Substitutions in a nanobody against a TonB-like protein

The surface this nanobody covers on the TonB-like protein of Gallaecimonas pentaromativorans is made of strands and their neighboring loops, with a helix alongside. Every structure and every effect on binding described here is a computational prediction, not a measurement.

Target sequence: MKRILLPALLALAGCSEQPEPQACQGLAACAAQMQQRVVSHADWVCHPELAQYLVVVTVRLDRQGQALGLGVSHSSGNSMVDNQSLEAVQQSLPLYEVSSLSDADFAEASEINFTFAGLDR

Starting nanobody sequence: QVQLQESGGGLVQPGGSLRLSCSASGSSLDNYFLGWYRQALGKQRELVANISPGGATNYIDSVKGRFTISRDNAKNMVYLQMNSLKPEDTAVYFCNAIDIRGLLNLNPKIYWGQGTQVTVSS

Predicted starting complex, target first:
Amino acid sequence: MKRILLPALLALAGCSEQPEPQACQGLAACAAQMQQRVVSHADWVCHPELAQYLVVVTVRLDRQGQALGLGVSHSSGNSMVDNQSLEAVQQSLPLYEVSSLSDADFAEASEINFTFAGLDR
Amino acid sequence: QVQLQESGGGLVQPGGSLRLSCSASGSSLDNYFLGWYRQALGKQRELVANISPGGATNYIDSVKGRFTISRDNAKNMVYLQMNSLKPEDTAVYFCNAIDIRGLLNLNPKIYWGQGTQVTVSS
């Protein structure tokens, strides 16, 4: 099995290497994978001068992981930070991980609150 | 599981000062974003200021230079020093805590206090 072994020291996008898409099993693993993918699209979280900001983006999903509704539910007070966080969720669609969940787990994951917080210095 | 309680509100003249306090019980605040929000009559609740776990502060433009947020983790407290108060600062002020330790919060643990009234009028 050959993995992409490039270290996260490359400062290209986000704070870490983007994960490869993988099948996930169960709500916790799929939630962690979605969070990692979404946050990897949010460049602002890697800038120490933006560590004061917090954004919550809420998305409602169908069974295929397409957005039925999307919006900033908790604004940072900075429109650029809010918009970049919203765009990070948009760039991650479809959130295909939810299609592997049981009906009960999907009901819990059909509305997801993605939290974006800047790195502490 | 976290309970937040605000204090320090009241009636003050324009140009005056108040210090709001928020005490937390039930958990340490060390890993929380802490904040103050306000809601004026007939308006939506808006952010006033927040402070990150590492102490980074954020203020809306209308309060920059007049308000100061701070935290005392040893006492499980967050504060809002409000100087040069104006009538438009009149609102119910709410303390807020958001737990950022989880990888994904399908329903993030967001805690609110009950609110304290601040009234700025002559």
């Amino acid at each position: 099995m050959k993995r992409i072994l490039l270290p996260a020291l490359l400062a290209l996008a986000g704070c870490s290497e983007q994960p490869e898409p993988q099948a996930c099993q169960g709500l916790a693993a799929c939630a962690a994978q979605m969070q990692q993918r979404v946050v990897s699209h949010a460049d602002w979280v890697c800038h120490p001068e933006l560590a004061q900001y917090l954004v919550v983006v809420t998305v409602r999903l169908d069974r295929q992981g397409q957005a039925l509704g999307l919006g900033v539910s908790h604004s940072s007070g900075n429109s650029m930070v809010d918009n970049q966080s919203l765009e990070a969720v948009q760039q991650s669609l479809p959130l295909y991980e939810v299609s592997s969940l049981s009906d009960a787990d999907f009901a819990e994951a059909s509305e997801i609150n993605f939290t974006f917080a800047g790195l502490d210095r | 599981q976290v309970q937040l309680q605000e204090s320090g509100g009241g009636l003050v003249q324009p140009g005056g000062s108040l210090r709001l306090s928020c005490s937390a019980s039930g958990s340490s605040l060390d890993n929380y974003f802490l904040g103050w929000y306000r809601q004026a009559l007939g308006k939506q609740r808006e952010l006033v200021a927040n402070i990150s776990p590492g102490g980074a502060t954020n203020y809306i433009d209308s309060v920059k230079g007049r308000f100061t947020i701070s935290r005392d983790n040893a006492k499980n407290m967050v504060y809002l020093q409000m100087n040069s108060l104006k009538p438009e600062d009149t609102a119910v002020y709410f303390c807020n805590a958001i737990d950022i330790r989880g990888l994904l919060n399908l329903n993030p643990k967001i805690y609110w206090g009950q609110g304290t009234q601040v009234t700025v009028s002559s």

Residues are numbered sequentially along each chain, not by an antibody scheme. Substitutions are always in the binder, whose binding loops are CDR1, CDR2 and CDR3. Each candidate is built from the incumbent, the best design so far, and compared with it.

The first candidate combines P53R and N58S in CDR2. P53 grazes target D120, while N58 rests against target Q52 and Y53 and hydrogen-bonds to the backbone of target S76. Here the pair lowers predicted binding. R53 gains a backbone hydrogen bond to target D120, but S58 loses the S76 bond, and binder N50 loses its bond to target Q52. Serine may be too short to stand in for asparagine.

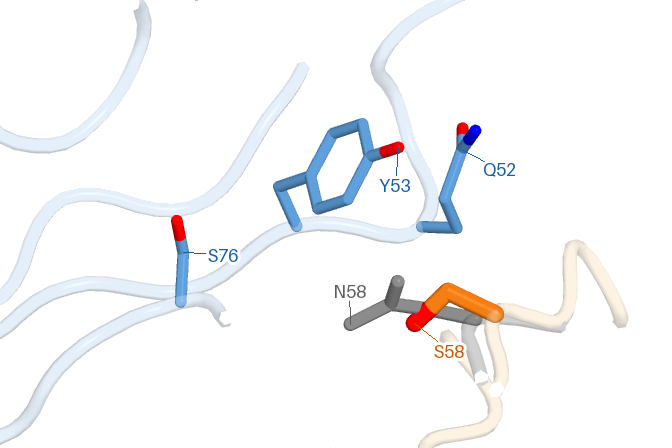
N58S beside target Q52, Y53 and S76, with the old side chain gray, the new one orange and target residues blue. Here and below, any dashes link polar atoms that lie close in one sampled model; the text follows the consensus of the predictions, so the two can differ.

N58S, at the residue bonded to target S76, now comes with N96Y, at a CDR3 position with no steady target contact. Relative to the incumbent, predicted affinity decreases. Y96 reaches target H74, but the S76 bond is again missing. That shared loss points toward position 58.

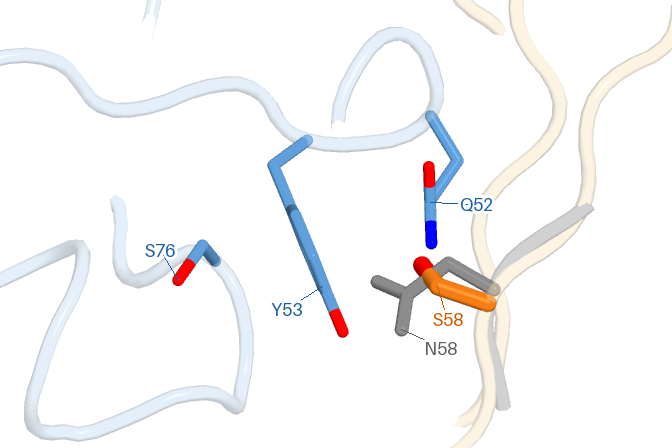
N58S with target Q52, Y53 and S76.

Next come F33L and N107T. In CDR1, F33 lies against target Q52, Y53, L54 and A117; in CDR3, N107 only brushes target N113. This form of the binder is predicted to grip the target far less tightly. No reliable pose emerges, so there are no new contacts to read. Leucine may cover too little of the patch that the aromatic ring spans.

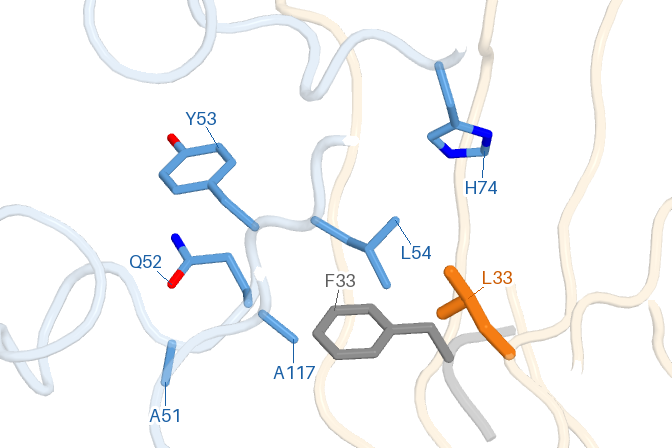
F33L with target Q52, Y53, L54 and A117.

Another candidate pairs F33L, at that same ring, with L104I, at a CDR3 residue that skims target A31 and Q35. The affinity prediction is a steep decline from the incumbent. Again the binder's placement is uncertain. F33L is the common suspect, although it is never tested alone.

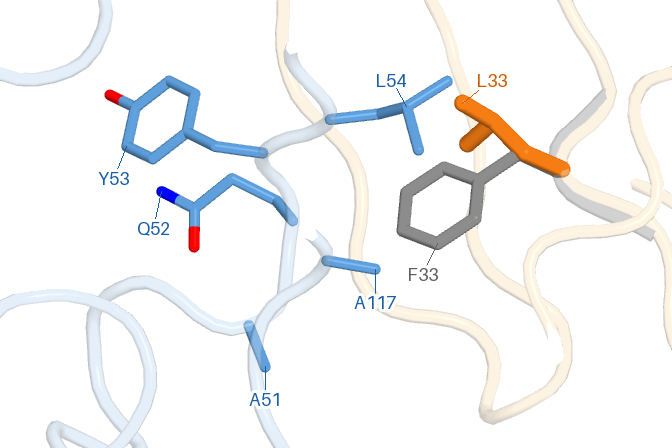
F33L laid onto the earlier design's pose, with target Q52, Y53, L54 and A117.

N50R changes a CDR2 asparagine that hydrogen-bonds to the backbone of target Q52. Carrying it, the binder is expected to attach much less firmly. The model settles on no dependable pose. A long, charged arginine probably cannot fit where a compact amide meets the target's main chain.

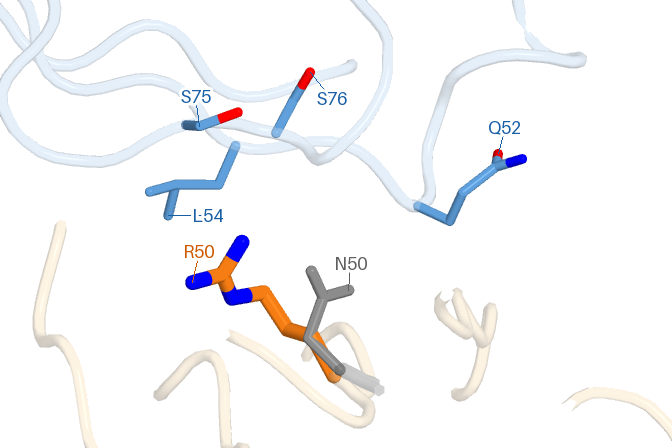
N50R with target Q52, L54, S75 and S76.

N96Y is now tried alone, replacing an asparagine with no lasting target contact. Here the substitution keeps predicted binding about steady, and the incumbent stays. The tyrosine finds no lasting contact either. This makes N58S the likelier cause of the decline when the two are combined.

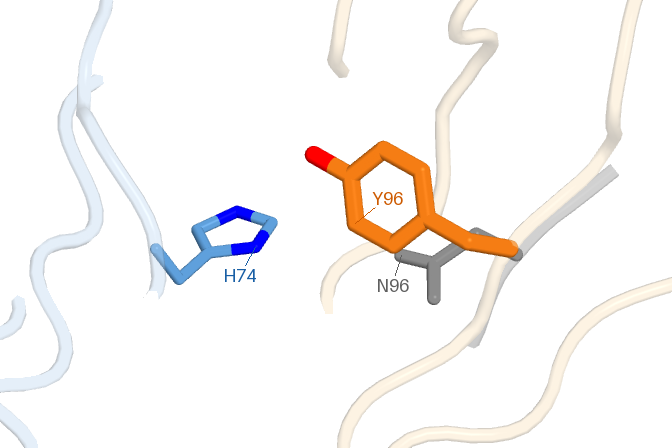
N96Y with target H74.

P53I and L106N replace the proline at the fringe of target D120 and a CDR3 leucine that leans on target I112. Predicted affinity falls below the incumbent's. The pose is too uncertain to interpret. A polar amide would be a poor partner for isoleucine, but the loss of proline's rigidity could also matter.

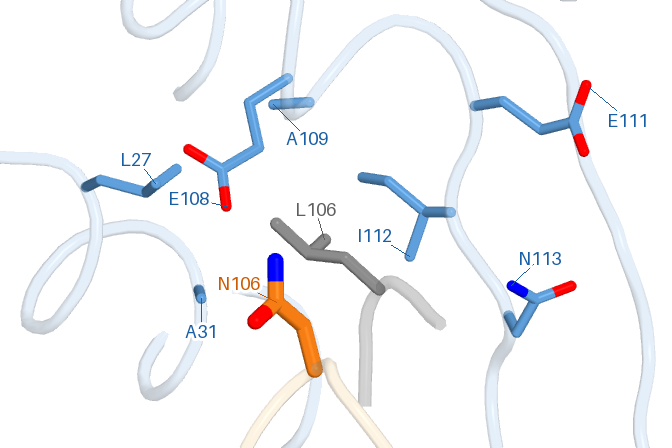
L106N laid onto the earlier design's pose, with target A31, E111, I112 and N113.

L104V and N105M alter neighbors in CDR3 that make only glancing contact, L104 with target A31 and Q35, and N105 with target N113 and T115. This form is predicted to grip the target more tightly, and it becomes the incumbent. V104 nestles against target V38, V39 and F116, and M105 forms a main-chain hydrogen bond with target T115. Binder L103 now touches target V45 and pairs its backbone with target A117, while framework L47 meets target S76. The loop seems to settle along the target's strand, with valine facing a hydrophobic patch, though neither substitution can be credited alone.

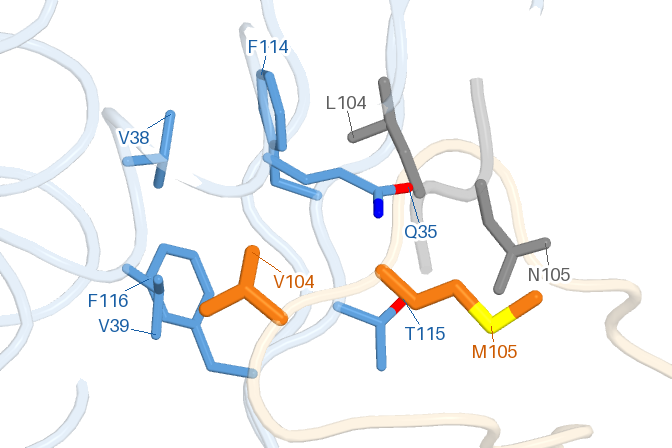
L104V and N105M, with the old binder laid onto the new pose, beside target V38, V39, T115 and F116.

N58T revisits the asparagine that touches target Q52 and Y53 and bonds to target S76. The computed affinity shows a large drop from the incumbent. Threonine keeps the packing but loses the S76 bond, and binder N50 loses its bond to target Q52. As with serine, a short hydroxyl side chain apparently lacks the amide's reach.

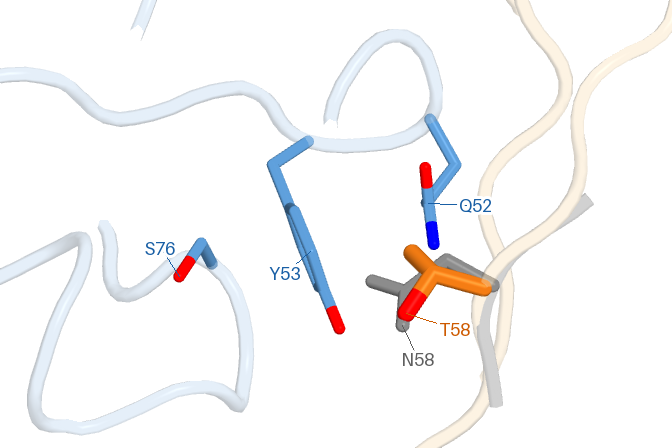
N58T with target Q52, Y53 and S76.

L103S replaces a CDR3 leucine that contacts target V39, V45 and L119 and pairs its backbone with target A117. Carrying it, the binder is expected to attach with about equal firmness, so the incumbent stands. Serine retains the V45 contact and the backbone bond while giving up the rest. The main chain may matter more here than the side chain.

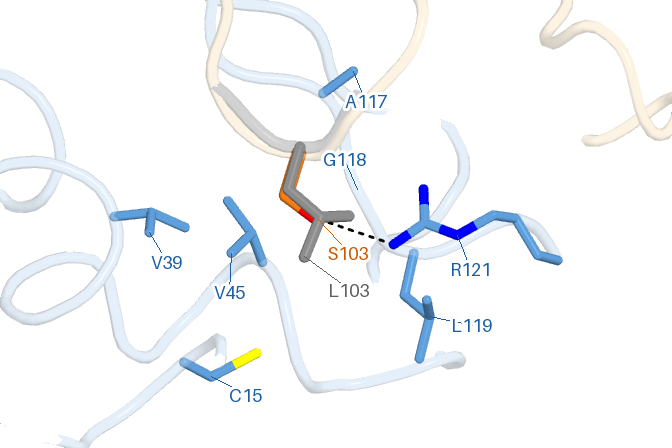
L103S with target V39, V45, A117 and L119.

L106R and P108M both fall in CDR3. In the incumbent, L106 sits among target A31, Q35, I112 and F114, with a backbone bond to Q35, and P108 rests on target T115. Here the pair lowers predicted binding. The pose shifts: R106 turns to target A107 and E111, M108 meets target V56 and N113, and binder L103 loses its pairing with target A117. Arginine's charge probably suits the leucine's largely hydrophobic site poorly, displacing the loop.

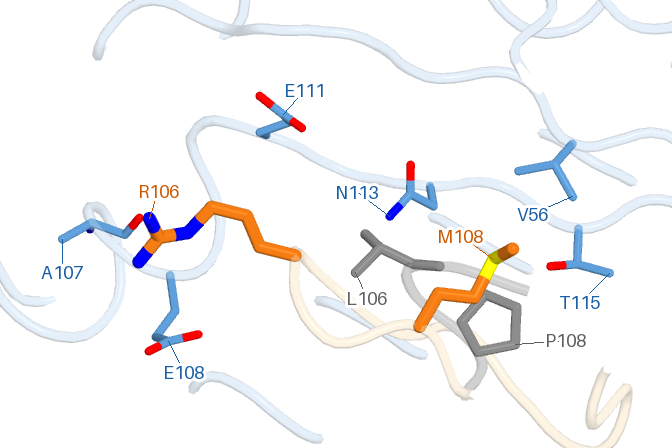
L106R and P108M, with the old binder laid onto the new pose, beside target V56, A107, E111 and N113.

The next candidate carries G54R and I100V. In CDR2, G54 offers just a backbone hydrogen bond to target D120; in CDR3, I100 contacts target T115 and A117. Predicted affinity increases over the incumbent, and both substitutions are kept. R54 preserves that bond, adds one to the backbone of target D120, and lies along target D120 and R121. V100 has only faint contacts, while binder M105 now packs against target T115. Arginine's reach and its positive charge near an aspartate plausibly help, but valine's share is unresolved.

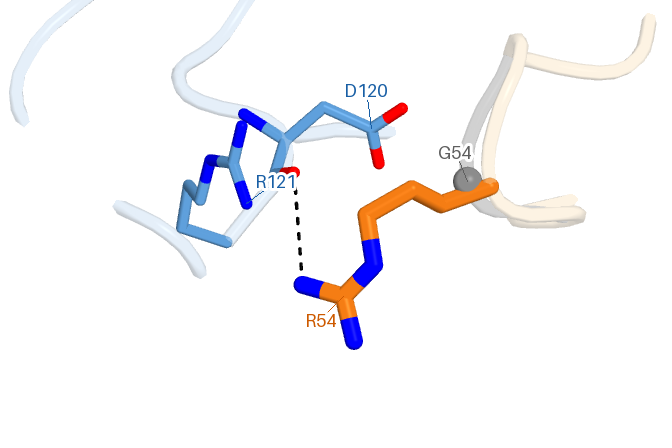
G54R with target D120 and R121.

F33Y and V104L modify the ring over target Q52, Y53, L54 and A117 and the valine against target V38, V39 and F116. This form is predicted to grip less tightly than the incumbent. Y33 hydrogen-bonds to the backbone of target A51 but no longer packs on Q52 and Y53. L104 touches more of the target, while binder M105 loses its packing on target T115. Either larger side chain may disturb a close fit, so extra contacts need not mean a better design.

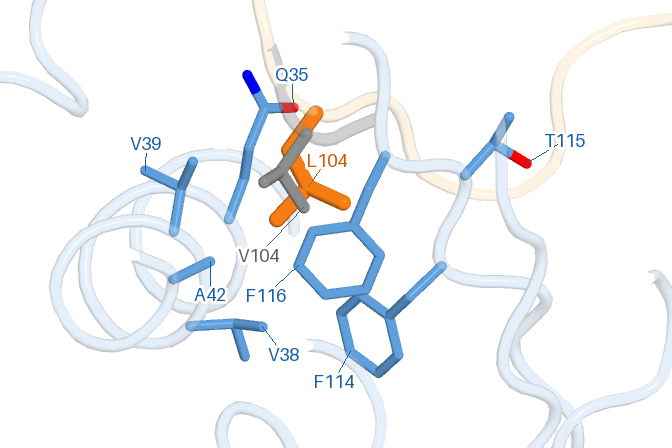
V104L with target Q35, V38, V39 and F116.

F33V shrinks that same ring, and L103Y enlarges the leucine beside target V45 and L119. The affinity forecast is a decline from the incumbent. Y103 keeps the leucine's contacts and adds target C46, whereas V33 retains only target L54. Binder R54 also loses its bond to the backbone of target D120. The reduced coverage at position 33 is the likelier cause.

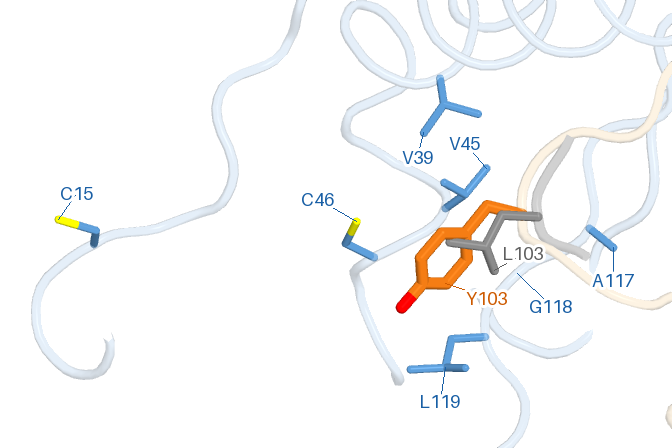
L103Y with target V45, C46, A117 and L119.

N96Q and L106E change a residue that grazes target H74 and the leucine surrounded by target A31, M34, Q35, I112 and F114. Carrying both, the binder is expected to attach far less firmly. Q96 still only grazes H74, but the pose moves, and E106 leaves its site, making just a backbone bond to target N113. Burying a carboxylate is costly, and the asparagine and arginine candidates likewise suggest that this site prefers a nonpolar occupant.

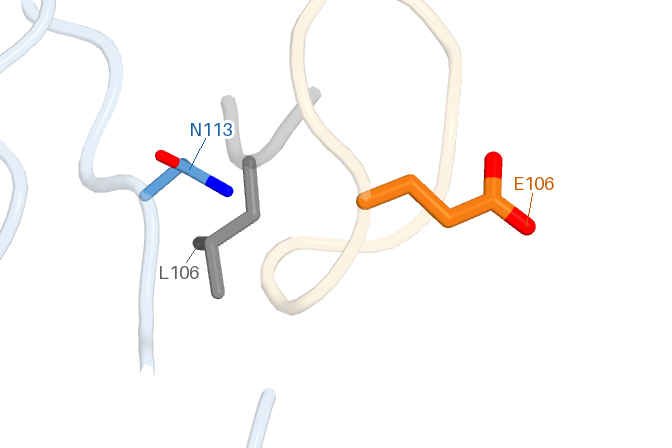
L106E, with the old binder laid onto the new pose, beside target N113.

D99L replaces a CDR3 aspartate that has no steady contact with the target. Here the substitution raises predicted binding and is carried forward. Leucine makes no steady contact either, so the contacts do not explain the gain. Removing a charge or changing the loop's preferred shape might be responsible.

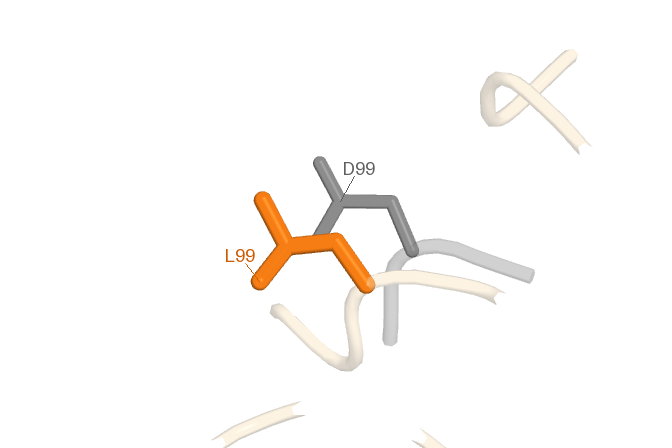
D99L, with no target residue close enough to be drawn.

R54W and I98W replace the arginine that bonds to target D120 and R121 and a CDR3 isoleucine resting on target L54. With the incumbent as reference, predicted affinity decreases sharply. W54 touches target D120 without any of the hydrogen bonds, while W98 spreads across target L54, V56, H74 and T115. Lost polar contacts, crowding by the bulky rings, or both could account for it.

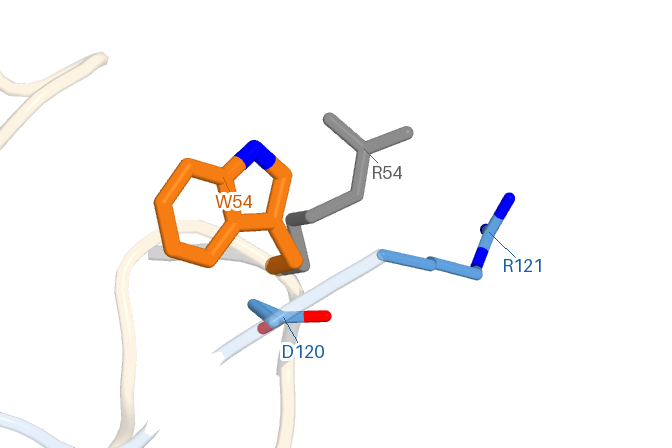
R54W with target D120 and R121.

F33I and M105N alter the ring over target Q52, Y53, L54 and A117 and the methionine that packs and pairs backbones with target T115. This form is predicted to grip the target less tightly. I33 keeps only target L54. N105 retains the main-chain bond and adds another to the backbone of target T115, but loses the packing. Both give up nonpolar contact, which the new bond apparently cannot offset.

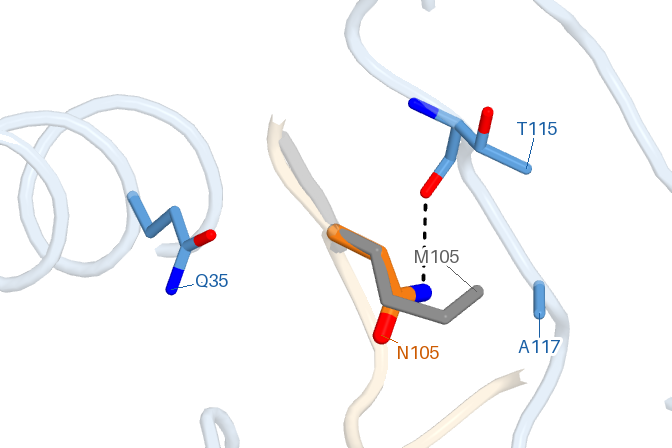
M105N with target Q35, T115 and A117.

The best design overall carries G54R, D99L, I100V, L104V and N105M. It is predicted to bind far better than the starting nanobody, and its interface is modelled with confidence.

Final sequence: QVQLQESGGGLVQPGGSLRLSCSASGSSLDNYFLGWYRQALGKQRELVANISPRGATNYIDSVKGRFTISRDNAKNMVYLQMNSLKPEDTAVYFCNAILVRGLVMLNPKIYWGQGTQVTVSS

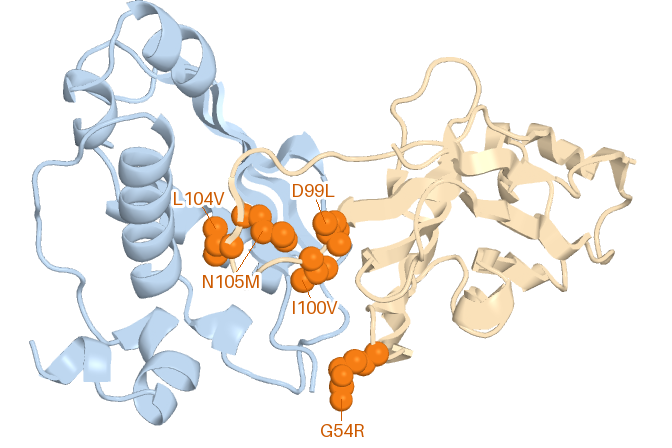
The whole final complex, with the target pale blue, the binder pale orange and the side chains that differ from the start as orange spheres.

Against this target, the predictions favor a binder with phenylalanine at 33, spanning target Q52, Y53, L54 and A117, and asparagines at 50 and 58, bonding to the backbone of target Q52 and S76. Arginine at 54 appears to suit target D120 and R121. In CDR3, they favor main-chain pairing from positions 103, 105 and 107 to target A117, T115 and N113. Nonpolar side chains complete that fit: valine at 104 against target V38, V39 and F116, methionine at 105 on target T115, and leucine at 106 between the helix and target I112 and F114. Leucine is preferred to aspartate at 99, for unclear reasons, while 96 tolerates tyrosine and 103 serine.

The predictions most directly disfavor arginine at 50 and a short hydroxyl side chain at 58. On the evidence of paired substitutions, they also argue against replacing F33, placing a polar or charged residue at 106, and putting tryptophans at 54 and 98 together.